Substitutions in a nanobody against a putative Algoriphagus endonuclease

The target is a putative endonuclease from Algoriphagus, or possibly one domain of it.

Target sequence: MDEFVVYILFSPSTGKTYTGMTSDLITRFNFHNFKSTKGFTTRYRPWMVVFVEFFDSKKDALKREKELKSGKGRDWVKNYVLPNFH

The site centres on the target's strand from Met48 to Phe55, largely hydrophobic apart from Glu53. Around it lie the acidic amino terminus, helical residues including Leu25, Ile26, Val81 and Asn84, and the loop residue Phe85.

The binder is a nanobody of 125 residues, with binding loops CDR1, CDR2 and CDR3.

Starting sequence: QVQLVESGGGLVQTGGSLRLSCAASGRTFSILVVGWFRQAPGKEREFVSSIILIHGSTFYANSVKGRFTISRDNAKNTVYLQMNSLKAEDTAVYYCAAAVNKTLLLGIQEYYHYWGQGTQVTVSS

This is the structural model for those sequences.
Amino acid sequence: MDEFVVYILFSPSTGKTYTGMTSDLITRFNFHNFKSTKGFTTRYRPWMVVFVEFFDSKKDALKREKELKSGKGRDWVKNYVLPNFH
Amino acid sequence: QVQLVESGGGLVQTGGSLRLSCAASGRTFSILVVGWFRQAPGKEREFVSSIILIHGSTFYANSVKGRFTISRDNAKNTVYLQMNSLKAEDTAVYYCAAAVNKTLLLGIQEYYHYWGQGTQVTVSS
């Protein structure tokens, strides 16, 4: 079962992105976009989900999340993900 | 191999409703995401909505948010798009599409590997 999801949020109004990992994407998205009262994601609402990647292992999903948050990962997001969204 | 067949399109007046169906057959266990796209005459195909089948998580283009609802019936291998409060701007051919790879950009048609034939939705005044 591919129950773990690494995801990227994009804020069209500000150009900001957020990378996370979850086993319940709709709950986590609603938290970022509507329910949270503190933290980075509250500043740049509204968000859209632009990228998902499925894993059957939490360990692999966490590793991938870390890769996407790295310098090379951020460059990849900027150069290959974001140009598809304006 | 996955086959997708859309149905439920037609002519409807502004403010009306339609429900589209996307029936999947073949290797349906391989489908991770089903998306709806639409193409109006003279325009590029655009994302409408998607659902992640394992979680039931749903996503919508801003132009349809609050008016359209995507849902699924796993027993029937069918995804639905309930379209309410229809506008002239919603006139298009609607396509369902399935993604089978574990990596995708949800709103980008090139990440969807299987496509239906399309069903026409026409919204008149």

Numbering runs sequentially along each chain and follows no antibody scheme. Every substitution is made in the template, meaning the best binder so far, initially the starting sequence. All structures and outcomes here are computed rather than measured.

1. How does modelled binding shift, if at all, with p.Ile52Pro? Prediction: It shifts downward. In the template, Ile52 of CDR2 rests against the ring of target Phe54. Proline has less reach and restricts the backbone, so it may cost that contact or distort the loop. The variant cannot be placed reliably on the target, leaving both explanations as inferences. The template stays.

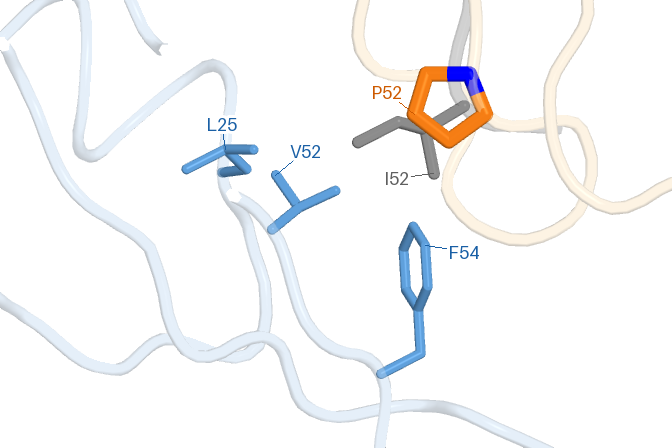
The p.Ile52Pro site, with the old side chain in gray, the new one in orange, and target Leu25, Val52 and Phe54 in blue. These views use one predicted model apiece and draw its polar contacts as dashes; some don't hold up in repeat predictions, and the text doesn't count them.

2. Is the p.Leu104Thr variant predicted to bind more strongly? Prediction: No, it appears to bind more weakly. Binder Leu104, in CDR3, meets target Val52 through both packing and a hydrogen bond between backbones. No dependable arrangement emerges for the variant, but threonine's hydroxyl plausibly suits this hydrophobic neighbour poorly, since burying a polar group without a partner is costly. Leucine is retained.

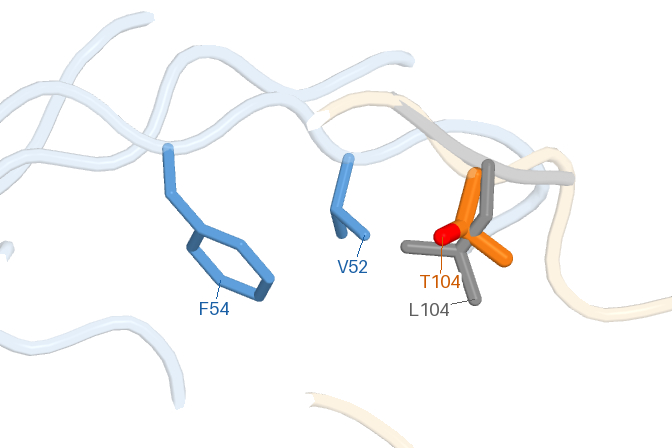
The p.Leu104Thr site beside target Val52 and Phe54.

3. Is predicted binding preserved, improved or reduced following p.Ile52Trp + p.Leu104Ile? Prediction: Reduced. The template's Ile52 touches target Phe54, and its Leu104 touches target Val52. Tryptophan adds considerable bulk, while isoleucine moves a branch next to the backbone. Either could disturb the fit, and with the variant's placement uncertain, neither can be singled out. Both are dropped.

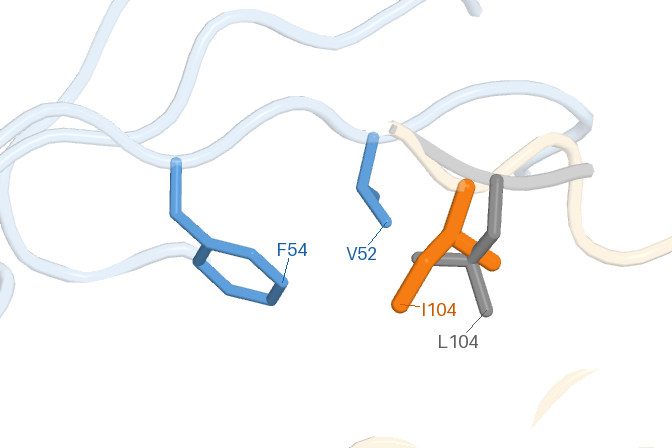
The p.Leu104Ile site with target Val52 and Phe54.

4. In the computational model, does p.His55Lys + p.Leu104Phe tighten or loosen the complex? Prediction: It loosens the complex. Binder His55, in CDR2, hydrogen bonds to the backbone of target Glu3 and lies against target Val5. Lysine replaces its ring with a flexible charged chain, while phenylalanine brings a broad ring to the contact with target Val52. The new contacts are unresolved, and this pair alone cannot show which change matters. The template stands.

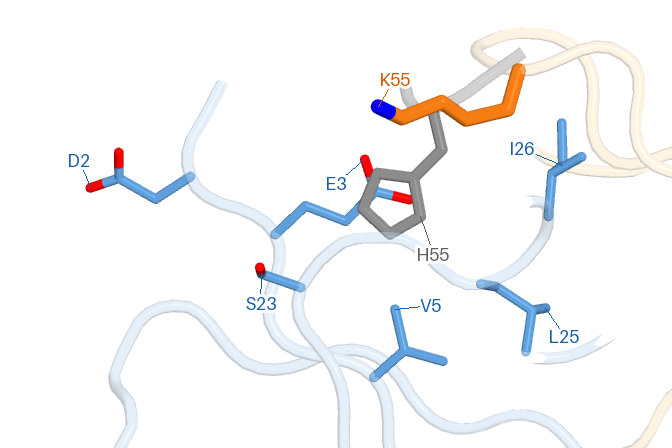
The p.His55Lys site among target Asp2, Glu3, Val5, Ser23, Leu25 and Ile26.

5. Would p.Leu104Phe alone be preferred over the template for engaging the target? Prediction: No, the template is expected to bind better and is kept. Phenylalanine could therefore account for the previous result by itself. Although the model finds no convincing placement, the outcome suggests that hydrophobicity is not enough beside target Val52, where a rigid ring may be too large.

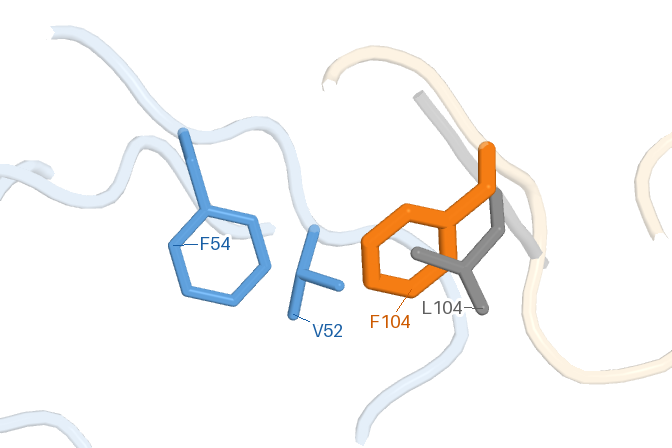
The p.Leu104Phe site next to target Val52 and Phe54.

6. Which way, if any, does computed binding move with p.Ile54Leu + p.Leu104Pro? Prediction: It moves downward. Binder Ile54, in CDR2, lies against target Met1, Asp2 and Glu3, and leucine preserves its size and character. Proline is the likelier culprit, because it lacks an amide hydrogen and could disrupt backbone pairing with target Val52. However, the changes are not separated and the variant's geometry is doubtful. Neither is kept.

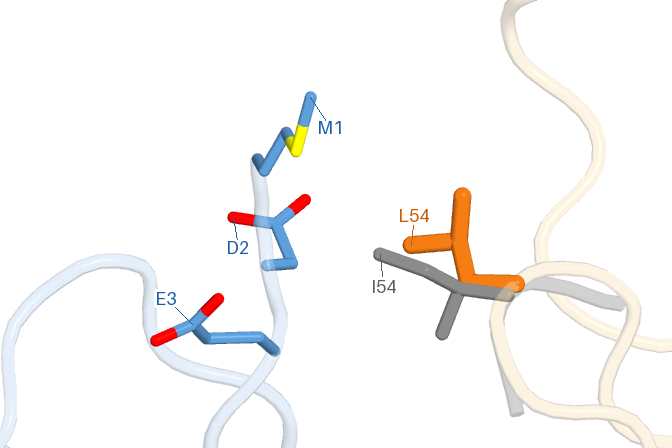
The p.Ile54Leu site near target Met1, Asp2 and Glu3, with the variant overlaid on the template's pose.

7. Is p.His55Lys alone predicted to strengthen binding? Prediction: No, it appears comparable. Histidine's hydrogen bond to target Glu3 and its contact with target Val5 disappear, and the lysine only grazes target Ser23. Those histidine contacts thus seem dispensable, which further implicates phenylalanine in trial 4. The template is unchanged.

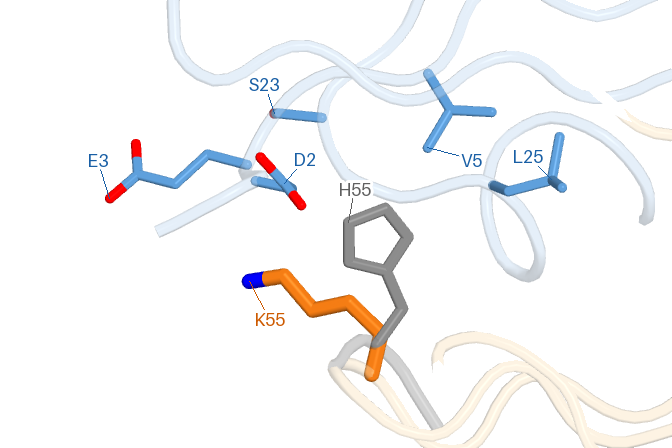
The p.His55Lys site with target Asp2, Glu3, Val5, Ser23 and Leu25.

8. Does p.Ile52Phe preserve, improve or reduce modelled binding? Prediction: It reduces it. An aromatic residue might seem a natural partner for target Phe54, which binder Ile52 touches, yet the variant has no reliable docked position. Together with the proline and tryptophan trials, this suggests a space suited to a medium, branched aliphatic side chain. Isoleucine stays.

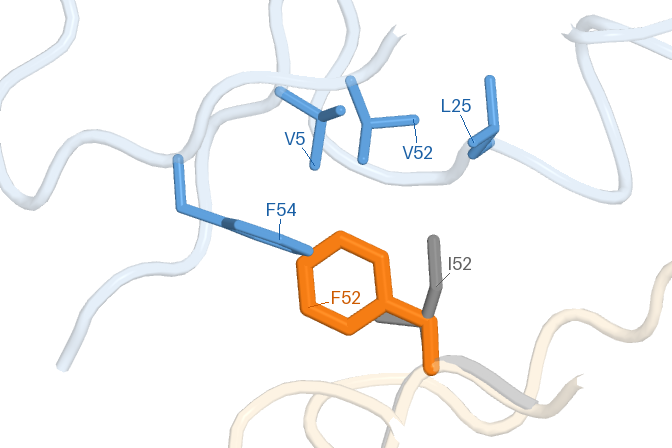
The p.Ile52Phe site near target Val5, Leu25, Val52 and Phe54, with the variant superimposed on the template's pose.

9. Does p.Leu104Arg tighten or loosen the modelled complex? Prediction: It loosens it. Arginine puts a long, charged side chain where leucine meets target Val52, which offers nothing to offset a charge. That mismatch is a reasonable explanation, though the variant's contacts cannot be established. The substitution is discarded.

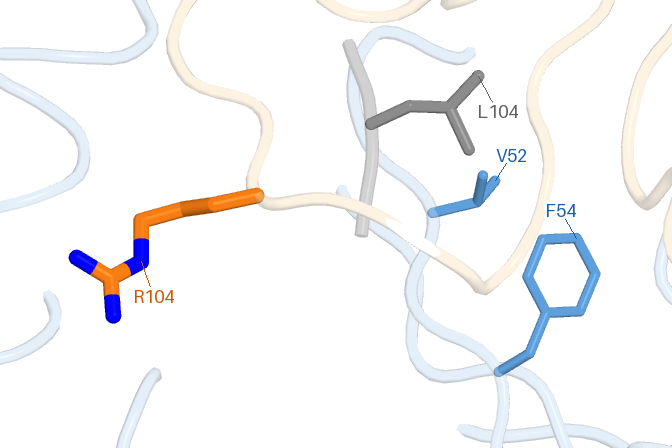
The p.Leu104Arg site by target Val52 and Phe54, with the variant overlaid on the template's pose.

10. Would p.Leu104Val + p.Ile108Val be preferred over the template? Prediction: Yes, it is expected to bind better. Both CDR3 side chains shrink by one carbon and keep their partners. Binder Val104 still packs and pairs backbones with target Val52, while binder Val108 still meets target Asn84 and Phe85. Binder Ile52 now also reaches target Val52. The smaller residues may let the binder settle closer, although the credit cannot be divided. Both enter the template.

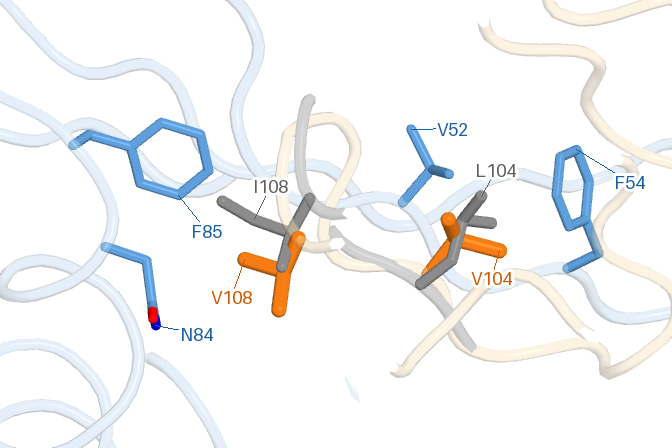
The p.Leu104Val + p.Ile108Val sites with target Val52, Phe54, Asn84 and Phe85.

11. How does predicted binding shift, if at all, with p.Leu32Lys + p.Gly107Tyr? Prediction: It shifts upward. In CDR1, Lys32 keeps leucine's contact with target Phe54 and adds a salt bridge to target Asp2, as suits a hydrocarbon stem with a charged tip. Binder Lys102 loses its own contact and bridge with that aspartate. In CDR3, Gly107 scarcely reaches target Phe85, whereas Tyr107 lies against target Met48, Val50 and Phe85. Since the bridge merely changes hands, covering this hydrophobic patch may matter more, but neither substitution is tested alone. Both are carried forward.

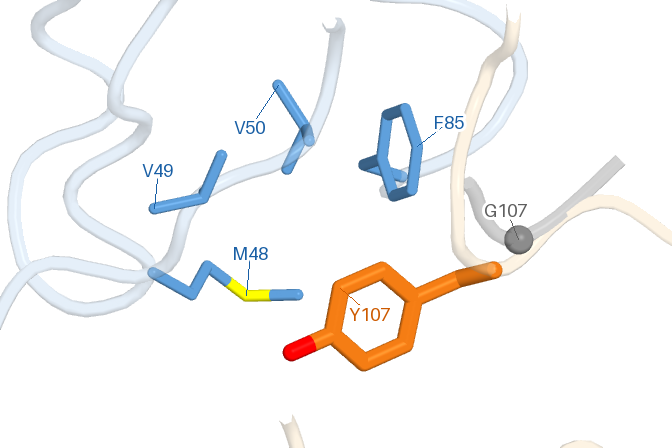
The p.Gly107Tyr site with target Met48, Val49, Val50 and Phe85.

12. Is the p.Lys102Arg variant predicted to bind more strongly? Prediction: No, it appears about the same. This CDR3 position keeps its hydrogen bond to the backbone of target Phe54, and arginine adds packing against target Glu53, Phe54 and Phe55. The extra contact brings no evident benefit, perhaps because the main-chain bond, which either residue supplies, matters most. Lysine remains.

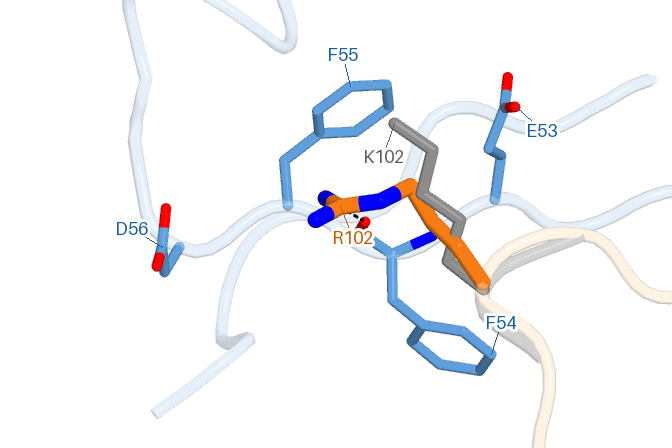
The p.Lys102Arg site alongside target Glu53, Phe54, Phe55 and Asp56.

13. Is computed binding preserved, improved or reduced following p.Ser57Leu + p.Phe59Tyr? Prediction: Reduced. In CDR2, Ser57 touches target Ile26 and hydrogen bonds to its backbone, while binder Phe59 covers target Leu25 and Val49. The new leucine gives up serine's contacts and takes over phenylalanine's partners, and the tyrosine meets target Met48 instead. Binder Ile54 gains contact with target Phe54, and binder His55 touches and hydrogen bonds to target Leu25. The loop apparently sits differently, and its new contacts may not repay those lost. Neither change is adopted.

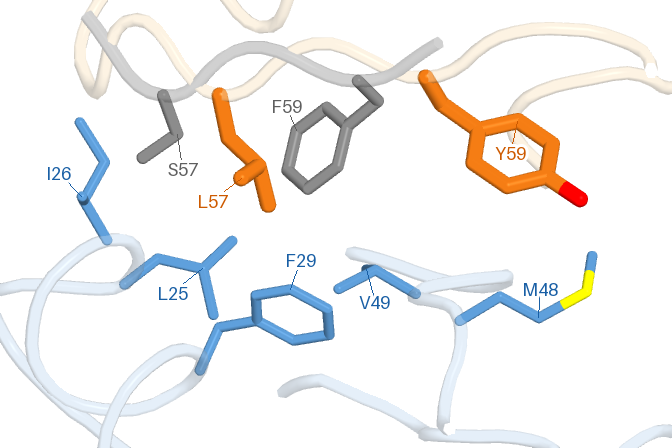
The p.Ser57Leu + p.Phe59Tyr sites among target Leu25, Ile26, Phe29, Met48 and Val49.

14. In the model, does p.His55Trp + p.Leu106Glu tighten or loosen the complex? Prediction: It loosens it greatly. Binder Leu106, in CDR3, rests on target Val49 and Val52 and pairs backbones with target Val50. Glutamate would bring a charge onto this nonpolar surface, while tryptophan might crowd histidine's place by target Glu3 and Val5. No trustworthy structure is available to distinguish these effects. The template is retained.

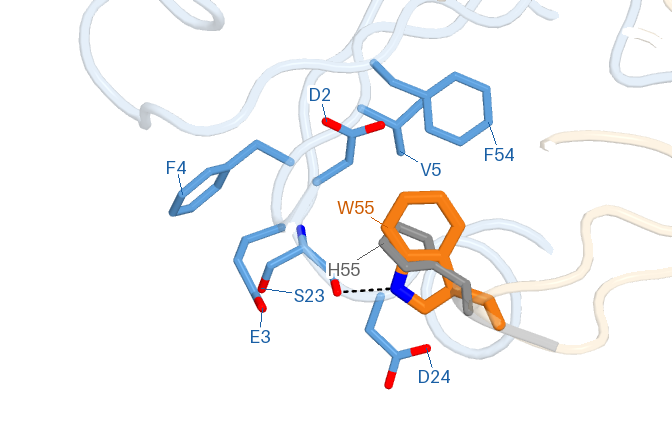
The p.His55Trp site with nearby target residues including Asp2, Glu3, Val5, Ser23 and Phe54.

15. Would p.Val104Ala be preferred over the template? Prediction: No, the template is expected to bind far better and stays. Alanine only brushes target Phe51 and Val52, losing valine's packing and backbone hydrogen bond. Binder Thr103 also loses its packing against target Glu53, and binder Leu106 its backbone bond to target Val50. Sufficient bulk at binder position 104 seems to keep this whole stretch of CDR3 seated.

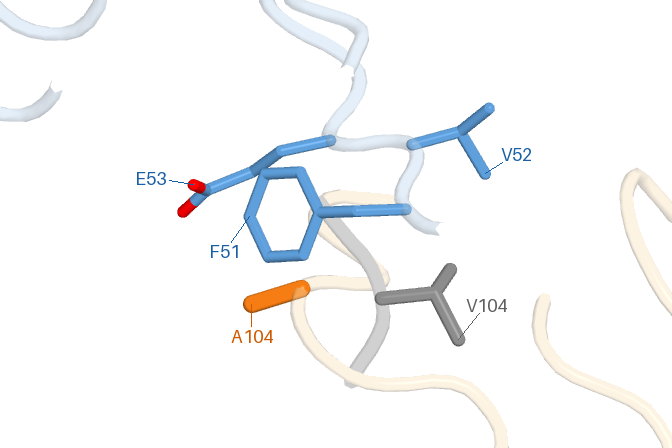
The p.Val104Ala site by target Phe51, Val52 and Glu53, with the template overlaid on the variant's pose.

16. How does modelled binding shift, if at all, with p.His55Lys in the present template? Prediction: It shifts upward. As in trial 7, lysine gives up histidine's contacts with target Glu3 and Val5 and hardly reaches target Ser23. This time binder Lys32, absent from that earlier template, gains packing against target Asp2. Added positive charge near the target's acidic terminus might help, but the contacts do not fully explain the gain. A substitution's effect can evidently depend on its background. Lys55 joins the template.

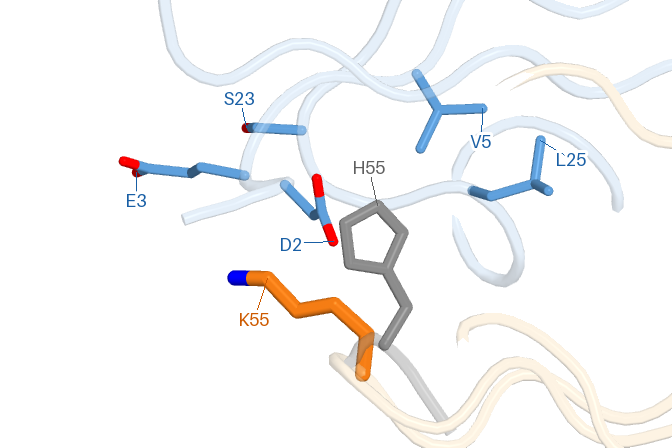
The p.His55Lys site near target Asp2, Glu3, Val5, Ser23 and Leu25.

17. Is p.Asn101Asp + p.Leu106Gln predicted to strengthen binding? Prediction: No, binding appears far weaker. Binder Asn101, in CDR3, has no consistent target contact, whereas binder Leu106 covers target Val49 and Val52. The variant's placement is unresolved, but the parallel with trial 14 suggests that even an uncharged polar residue suits those valines poorly. An effect of aspartate on loop shape or charge cannot be excluded. Both are dropped.

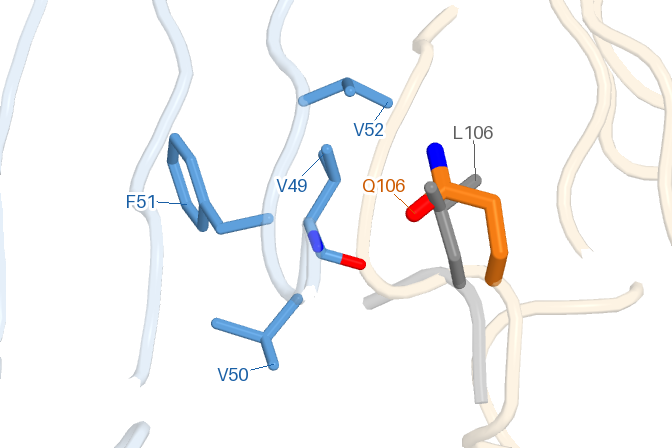
The p.Leu106Gln site along target Val49, Val50, Phe51 and Val52, with the variant superimposed on the template's pose.

18. Is predicted binding preserved, improved or reduced following p.Thr103Arg + p.Val104Ala? Prediction: Greatly reduced. Like threonine, binder Arg103 touches target Phe51 and Glu53, but it trades a hydrogen bond to that glutamate for a salt bridge and approaches the like charge of target Arg64. Binder Lys102 also bridges to target Glu53. Binder Ala104 keeps the backbone bond to target Val52 but loses the packing. Alanine alone is very costly in trial 15, so it may explain the loss, and the new bridges do not rescue it. The template stands.

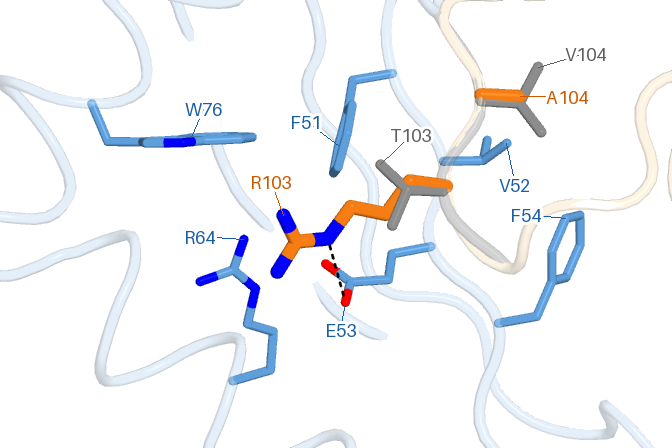
The p.Thr103Arg + p.Val104Ala sites with target Phe51, Val52, Glu53, Phe54, Arg64 and Trp76.

The best design overall comes from trial 16 and carries p.Leu32Lys + p.His55Lys + p.Leu104Val + p.Gly107Tyr + p.Ile108Val. It is predicted to bind far better than the starting nanobody, with moderate confidence in the modelled interface.

Final sequence: QVQLVESGGGLVQTGGSLRLSCAASGRTFSIKVVGWFRQAPGKEREFVSSIILIKGSTFYANSVKGRFTISRDNAKNTVYLQMNSLKAEDTAVYYCAAAVNKTVLLYVQEYYHYWGQGTQVTVSS

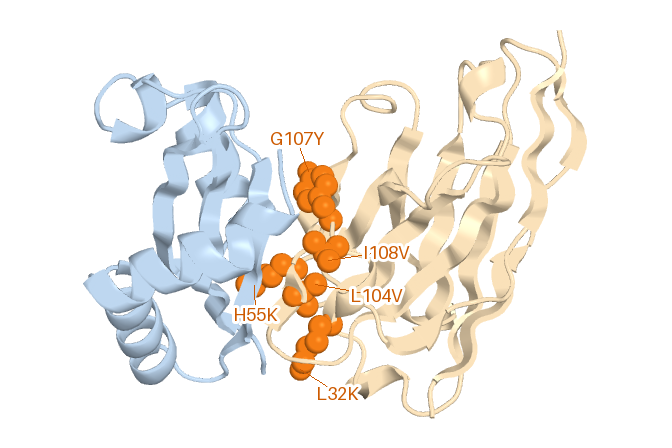
The whole final complex, with the target in pale blue, the binder in pale orange and side chains that differ from the start as orange spheres.

The predictions favor a binder whose CDR3 runs along the target's strand, with binder positions 102, 104 and 106 pairing backbones with target Phe54, Val52 and Val50. Binder position 102 accepts lysine or arginine, 104 suits a compact aliphatic residue such as valine, and 106 suits leucine. Between them, Thr103 hydrogen bonds to target Glu53, and binder Leu105 covers target Phe51 and Val81. Binder Tyr107 and Val108, each adopted as part of a pair, extend the surface over target Met48, Phe85 and Asn84.

In the other loops, the predictions favor binder Lys32, Val33 and Ile52 around target Phe54, with the lysine also bridging to target Asp2. Binder Phe59 covers target Leu25 and Val49, while binder Lys55 helps only in the later background. They disfavor proline or aromatic residues at binder position 52, and polar, charged, aromatic or very small residues at 104. On the evidence of paired substitutions, they also caution against proline at 104, polar residues at 106, and leucine at 57 combined with tyrosine at 59.